Mutating a minibinder against a bacterial phosphohistidine phosphatase

The target phosphatase sequence: MSKTILILRHAKSDWGDASLVDFDRPLNKRGKKDAPKMGQVLSSFDCVPDIILASSAKRATQTTKLVAKACGYKGDISWQHTFYHGTSDTLITALRDLSNEINSVMLVGHNPTMEETVSSLCGGNDIAVPLRFPTAGLVCLTTDVYSWNRLAKGNCILQWFVIPKLVNALIGLG

The starting 82-residue binder: GESEAERNLRLVREAREIAAAARRQIAVLPRVPLEPGEQRMQLAVLYIALRQLGERGAPEDVLREVRRAREALREALERQNQ

The two are predicted to dock like this:
């Protein structure tokens, strides 16, 4: 039974308010437009996750709520403060801790950690796979482990990668 | 776990899904110009997937299907550049 890991970099941030600490930086207008598009991809591809684990930084929480609304995700969102400055090992540990009732998960976070996590899961280390994520980039990985606690680096197959500019045209085909 | 036959069937299914995803992107490219870095990343996805499927012993006929999808994507991107 194949398990699905979706990896989403938060959408584009607003840099207009110099008084904000970074944790509180929100999405800009472009980011608020792009995030729902990624939810529409999840719905159109029949890939709405069973659970969402997301950074608690403002830009990631806004991205996550917009995506969840747009794809019809009904569950609680598991906010992960440790994703804000975490490493790929932080994210992989969170994956290994998932209940085996979960067949699909979405992680929402920040670069470079998102890129490094894809690289580690697919290629075995943080630099093995040189995939670069724009804001709101969404990757789908699959893995053949029978339980999450057996997930290891290099265990995932990269299925697809979607960026916001492709979404309106892709949805029209579905 | 999973038996060898079940694993092979899953690899075939995954390879076909990868190729299908590539074809969806090819179909939209005439309407969506990509920057050179974006083009390289879309091709890299298929290169990486091919390497992973090959390392896992996916049957040659499905590897060929993914290779053909990658070549079709490359050709579509070249048309976009002209």
């Amino acid at each position: 039974m194949s398990k699905t890991i979706l990896i989403l970099r938060h959408a584009k941030s607003d840099w207009g308010d110099a008084s904000l600490v970074d944790f509180d930086r929100p999405l800009n207008k472009r980011g608020k437009k792009d995030a729902p598009k990624m939810g529409q991809v999840l719905s159109s591809f029949d890939c709405v996750p069973d659970i969402i684990l997301a950074s608690s930084a403002k830009r990631a929480t806004q991205t996550t709520k917009l995506v969840a609304k747009a794809c019809g995700y009904k569950g609680d969102i598991s906010w992960q403060h440790t994703f804000y400055h975490g490493t790929s090992d932080t994210l992989i540990t969170a994956l290994r801790d998932l209940s085996n009732e979960i067949n699909s998960v979405m992680l929402v976070g920040h670069n470079p950690t998102m890129e490094e996590t894809v690289s580690s899961l697919c290629g075995g280390n943080d630099i093995a796979v040189p995939l670069r994520f724009p804001t709101a980039g969404l990757v789908c990985l699959t893995t053949d482990v029978y339980s999450w606690n057996r997930l290891a680096k290099g265990n995932c197959i990269l299925q697809w990668f979607v960026i916001p500019k492709l979404v309106n045209a892709l949805i029209g085909l579905g | 776990g999973e038996s060898e036959a079940e694993r092979n069937l899953r690899l075939v299914r995954e390879a076909r899904e990868i190729a299908a995803a590539a074809r969806r992107q090819i179909a939209v490219l005439p309407r969506v110009p990509l920057e050179p870095g974006e083009q390289r990343m879309q091709l890299a996805v298929l290169y990486i997937a091919l390497r992973q499927l090959g390392e896992r012993g996916a049957p040659e006929d499905v590897l060929r299907e993914v290779r053909r999808a990658r070549e079709a994507l490359r050709e579509a991107l070249e048309r976009q550049n002209q």

The site centred on a target strand running from I157 to F161, flanked by a loop carrying V129 to R132 and a helix bearing K165, L166, A169 and L170. The binder laid two helices and their connecting loop across it. All structures and binding outcomes here came from computation, and none was measured. Each variant was built on the working design, meaning the best so far.

The first variant was I48→V, in the binder's second helix, where isoleucine rested against target V129 and L158. In simulations of the complex, it was predicted to bind about as favorably as the starting design, which stayed in place. Valine reached the same residues, so the extra carbon was apparently dispensable.

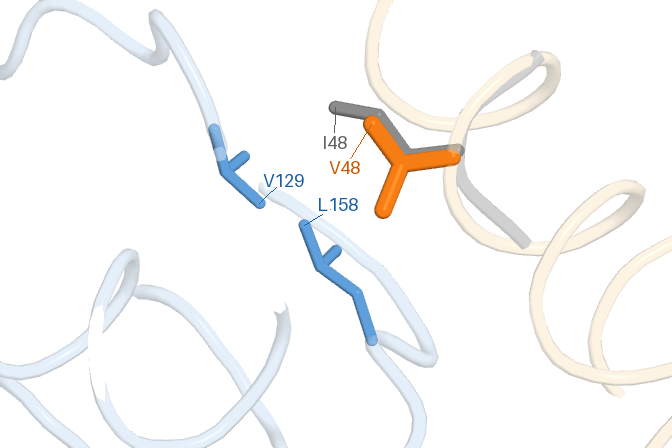
I48→V beside target V129 and L158, with the old side chain gray, the new one orange and target residues blue. Each close-up shows one of several predicted models, with close polar atoms joined by dashes; the description keeps to bonds found in a majority of the models.

Next came E17→D and R24→L in the first helix, with E35→K in the loop. The originals only grazed the target: E17 at Q159, R24 at F45, L170 and L173, and E35 at K165. The predicted takeaway was that binding deteriorated sharply. D17 lost steady contact, L24 brushed target L170 and L173, and K35 sat near target K165. Like-charge repulsion there may have contributed, but no mutation was tested separately.

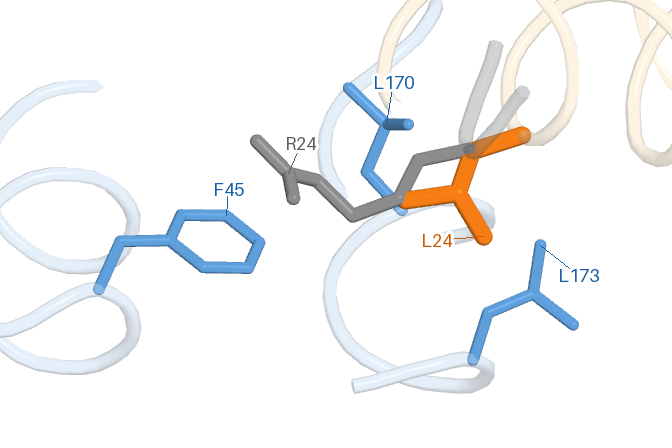
R24→L with target F45, L170 and L173.

L11→M and E38→A were then combined with I48→V. Binder L11 brushed target I157, while E38, in the second helix, lay against target I163 and formed a salt bridge with K165. This binder was expected to bind far less tightly, and no reliable complex emerged. Since V48 had been tolerated alone, I suspected the lost salt bridge, though M11 could not be excluded.

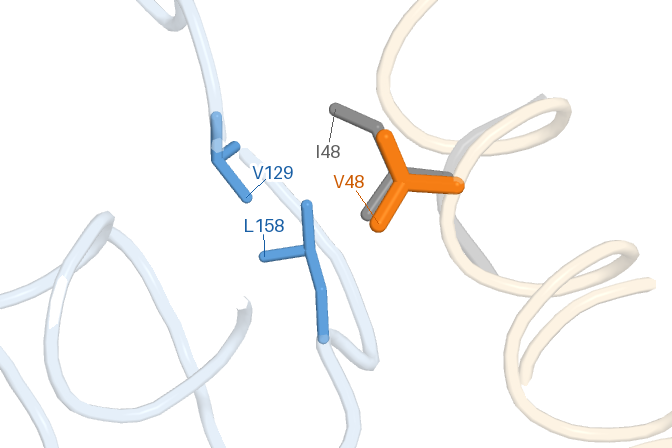
I48→V, overlaid on the earlier pose, with target V129 and L158.

R51→Y replaced a second-helix arginine that skimmed target A128 and V129. I'd call it a heavy loser for predicted binding. The variant could not be placed with confidence, which such faint contacts hardly explained. Perhaps a rigid ring fitted poorly where a flexible, charged chain had been.

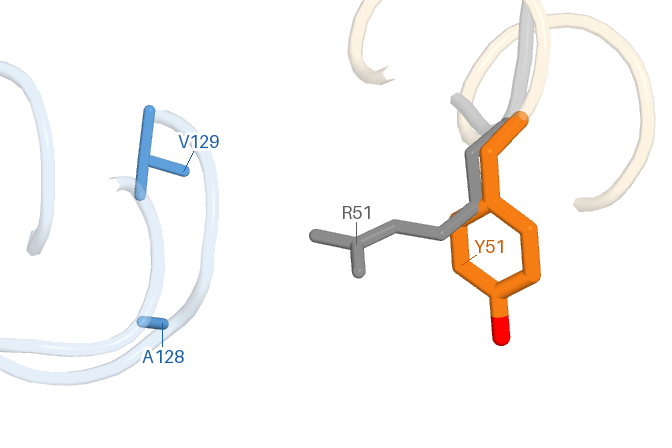
R51→Y, overlaid on the earlier pose, with target A128 and V129.

R7→K, L11→M and V28→I all fell in the first helix. R7 and L11 lightly touched target D144 and I157 respectively, and V28 nestled against target A169, L170 and L173. The trio was worth a look because it plainly impaired modelled binding. I28 additionally reached target L166, and binder R24 settled onto target L173, but K7 and M11 made no steady contact. Extra hydrophobic contact was evidently no guarantee of improvement, though the cause remained unresolved.

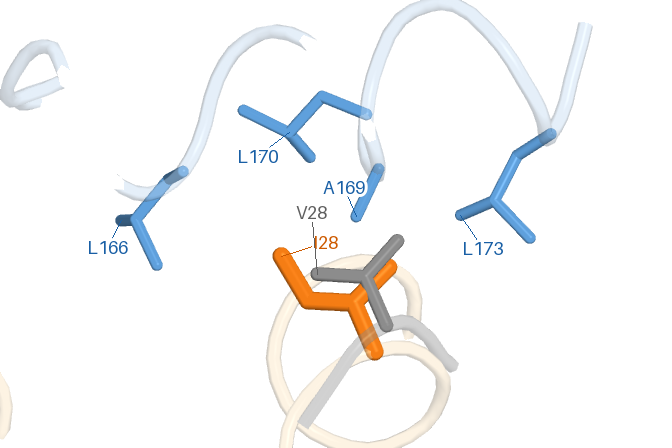
V28→I with target L166, A169, L170 and L173.

I48→W put the largest side chain where isoleucine met target V129 and L158. In simulations, this variant was predicted to bind far less favorably than the working design. Tryptophan left L158 and lay on target A128, V129 and P130. Elsewhere, binder E14 lost its hydrogen bond to target T142, and binder L34 came off target K165. The ring was probably too bulky and shifted the whole binder.

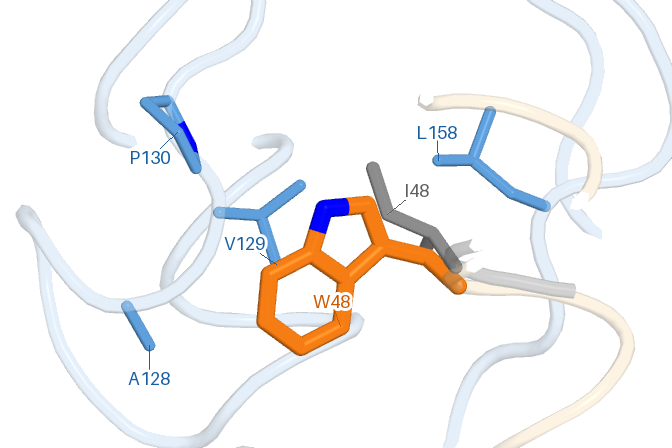
I48→W with target A128, V129, P130 and L158.

R56→D changed a second-helix arginine that hydrogen-bonded to the backbone of target G154 and N155 and leaned on I157. The computed result was a steep decline in binding, with no dependable pose. Aspartate is short and cannot donate hydrogen bonds to backbone carbonyls, so it likely served neither of arginine's roles.

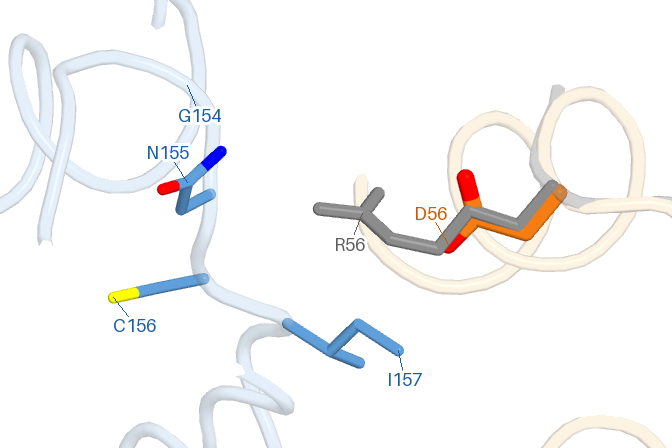
R56→D, overlaid on the earlier pose, with target G154 to I157.

E14→G, E38→Q and I48→T came together. Binder E14 hydrogen-bonded to target S2 and T142, E38 paired with target K165, and I48 covered target V129 and L158. With these mutations, the binder was expected to bind much less tightly, and it found no convincing placement. Any could have hurt: glycine destabilizes helices, glutamine lacks the charge for a salt bridge, and threonine brings a hydroxyl into a greasy contact.

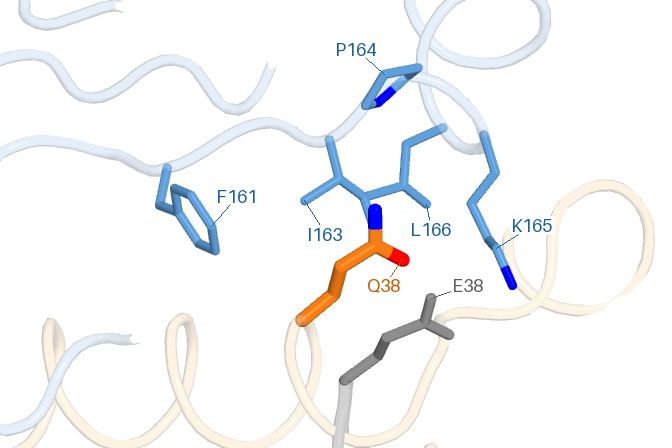
E38→Q, overlaid on the earlier pose, with target F161 and I163 to L166.

R56→P returned to the arginine that held the backbone of target G154 and N155. I'd count it a major loss for predicted binding, again without a trustworthy complex. Like aspartate, proline offered neither the reach nor the hydrogen-bond donors, and it may also have distorted the helix.

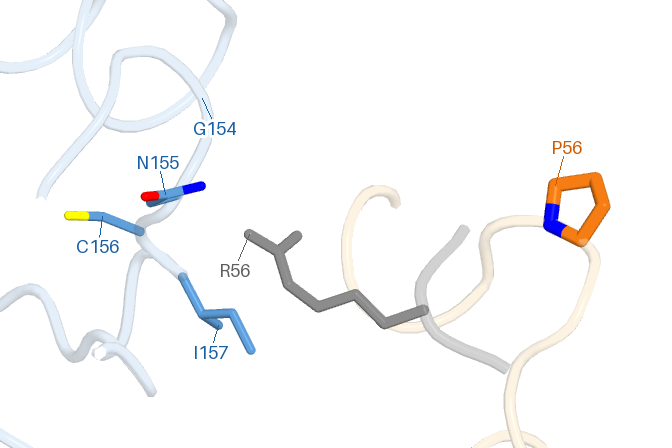
R56→P, overlaid on the earlier pose, with target G154 to I157.

Q25→R and A27→V in the first helix were joined by M41→L in the second. Q25 hydrogen-bonded to the backbone of target F161, A27 grazed target L173, and M41 lay against target L131 and R132. This combination severely impaired modelled binding, leaving the pose uncertain. It altered a backbone hydrogen bond and a hydrophobic contact at once, so I could not assign the blame.

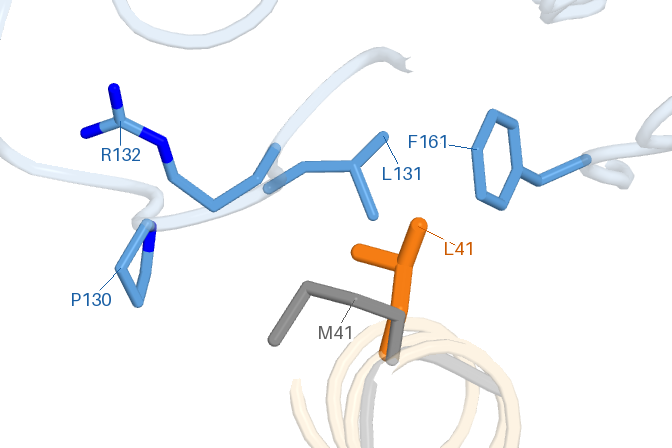
M41→L, overlaid on the earlier pose, with target P130 to R132 and F161.

E17→Q neutralized a first-helix glutamate that only just reached target Q159. In simulations, the variant was predicted to bind more favorably, and it became the working design. Q17 touched Q159 just as lightly, so the contacts did not explain the gain. A neutral amide may simply be cheaper to shield from water than a carboxylate at the interface rim.

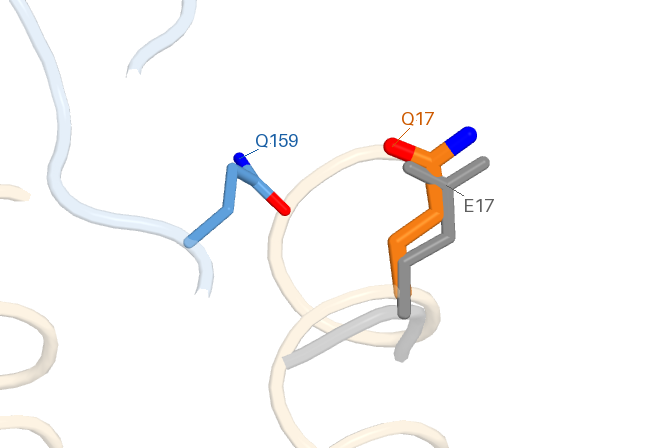
E17→Q with target Q159.

On that background came E14→D, A44→L and A49→P. E14 had bonded to target S2 and T142, while in the second helix A44 had no steady partner and A49 brushed target L158. The predicted takeaway was that binding held roughly steady, and the working design was retained. D14 hydrogen-bonded to target Q159, L44 lay on target P130 and L131, P49 pressed on target L158, and binder V45 gained target W160. However, binder A21, Q25 and L34 lost their holds on target W160, F161 and L166 respectively. Gains and losses seemed to cancel, perhaps because proline bent the helix.

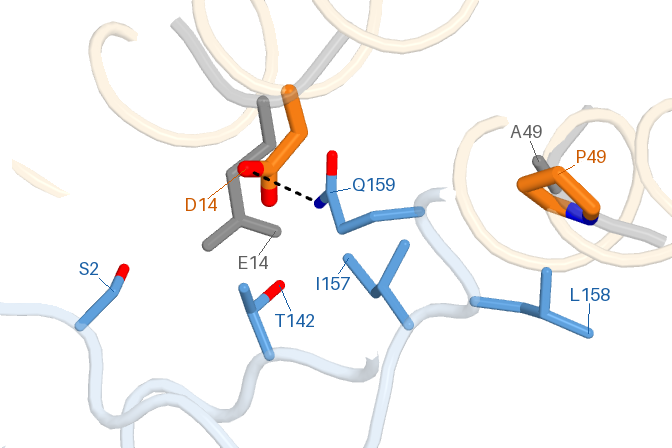
E14→D and A49→P with target S2, T142 and I157 to Q159.

E14→D and A44→L were tried again, now with I48→V at the contact with target V129 and L158. This binder was expected to bind more tightly, and all three mutations were carried forward alongside Q17. D14 again bonded to target Q159, despite lying near the like-charged target D144. L44 covered target P130 and L131, and V48 kept isoleucine's partners. Leucine filling unused hydrophobic surface was an attractive explanation, but neither it nor D14 was isolated. The comparison with the previous variant suggested that proline had been a drag.

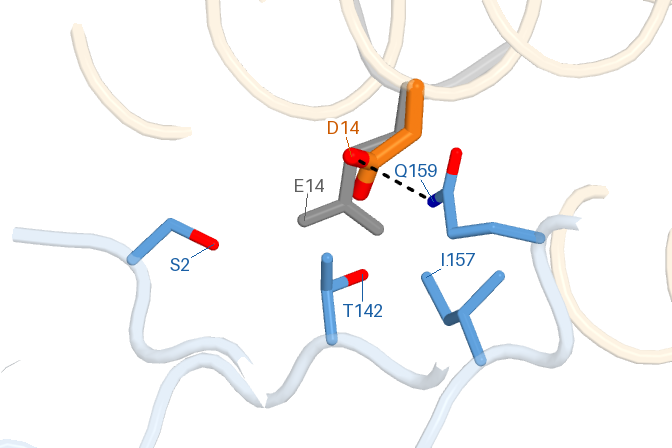
E14→D with target S2, T142, I157 and Q159.

R24→K kept the positive charge at a first-helix position that now rested on target L173. I'd call it a big loser for predicted binding, with no credible docked arrangement. Charge alone was apparently insufficient. Arginine's length and flat guanidinium group may have mattered, which would also fit the earlier variant containing L24.

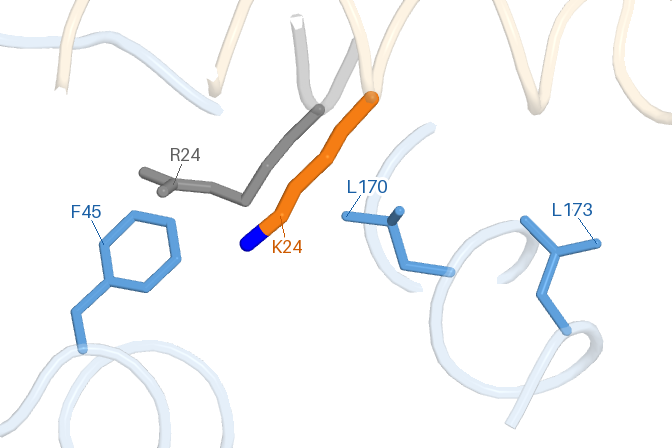
R24→K with target F45, L170 and L173.

V48→S placed a small polar residue where valine met target V129 and L158. It was instructive because it badly impaired modelled binding, and no pose could be trusted. Serine probably left those hydrophobic side chains poorly covered. Taken with the tryptophan and threonine variants, this pointed to a need for a medium-sized nonpolar residue.

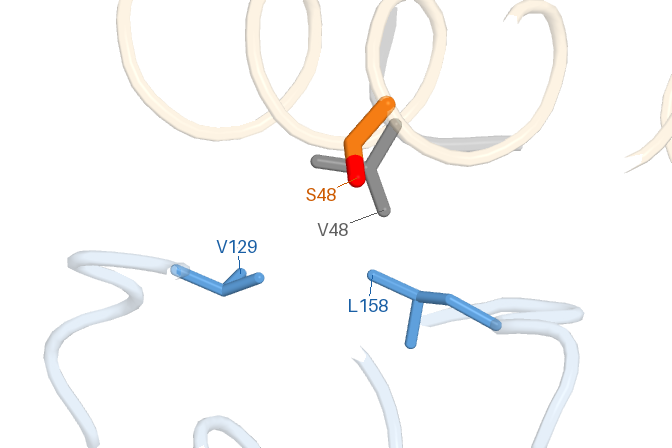
V48→S, overlaid on the earlier pose, with target V129 and L158.

A21→K lengthened a first-helix residue whose methyl group sat against target W160. In simulations, the variant was predicted to bind far less favorably and had no well-defined placement. The helix likely approached the target strand too closely here to accommodate a long, charged chain.

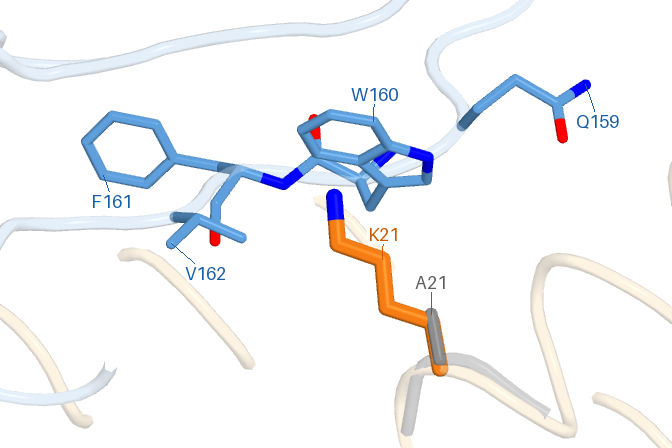
A21→K, overlaid on the earlier pose, with target Q159 to V162.

R31→P altered the end of the first helix, where arginine made glancing contact with target A169. The computed verdict was that binding deteriorated greatly, without a reliable complex. So slight a contact hardly accounted for that. Proline may instead have redirected the adjoining loop, which held binder V32 and L34 against target K165 and L166.

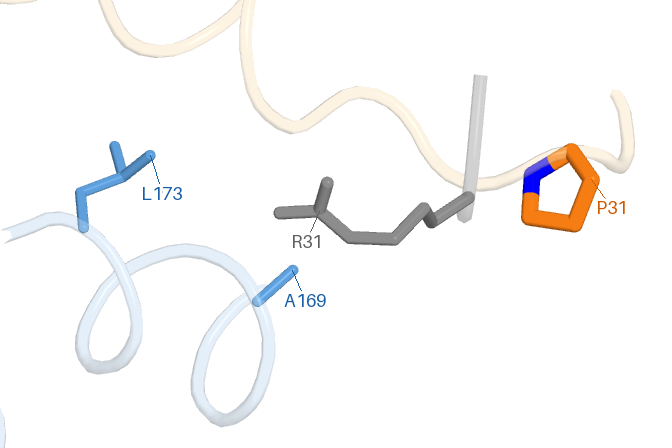
R31→P, overlaid on the earlier pose, with target A169 and L173.

M41→L was then tested alone, with methionine now touching target L131, R132 and F161. With leucine, the binder was expected to bind far less tightly. L41 kept L131 and F161 but lost R132, and binder V48 slipped off target L158. Methionine's flexible, unbranched chain probably fitted a space that leucine could not, which may also help explain the earlier combination containing this mutation.

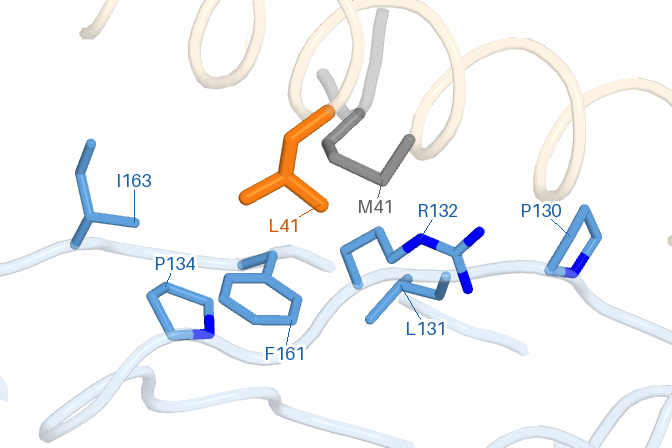
M41→L with target P130 to R132, P134, F161 and I163.

The best design overall carried E14→D, E17→Q, A44→L and I48→V. It was predicted to bind far better than the start, with a confidently modelled interface.

Its sequence: GESEAERNLRLVRDARQIAAAARRQIAVLPRVPLEPGEQRMQLLVLYVALRQLGERGAPEDVLREVRRAREALREALERQNQ

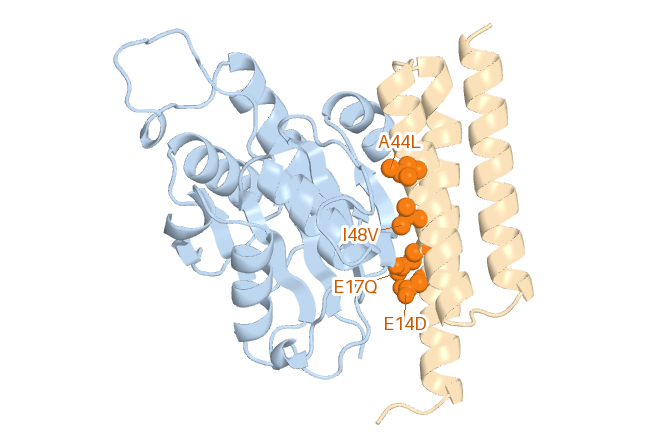
The final complex, with the target pale blue, the binder pale orange and side chains differing from the start as orange spheres.

For this target, the predictions favored a closely fitted hydrophobic core on the binder's second helix: methionine at 41 against target L131, R132 and F161, valine or isoleucine at 48 against target V129 and L158, and, in the best design, L44 and V45 between them. They favored a small residue at 21, facing target W160. Binder V28, V32 and L34 supplied further nonpolar cover along the target helix.

Around that core, the predictions favored arginine at 56 for the target backbone near G154, arginine at 24 and 51, and neutral glutamine at 17. The best model also used binder Q42 and Q52 for backbone hydrogen bonds, D14 for target Q159, and R10 and E38 for salt bridges to target D144 and K165, although none of these was tested alone. The changes to avoid, by these predictions, were bulky or polar residues at 48, a long charged chain at 21, proline at 31 or 56, and the seemingly conservative swaps R24→K and M41→L.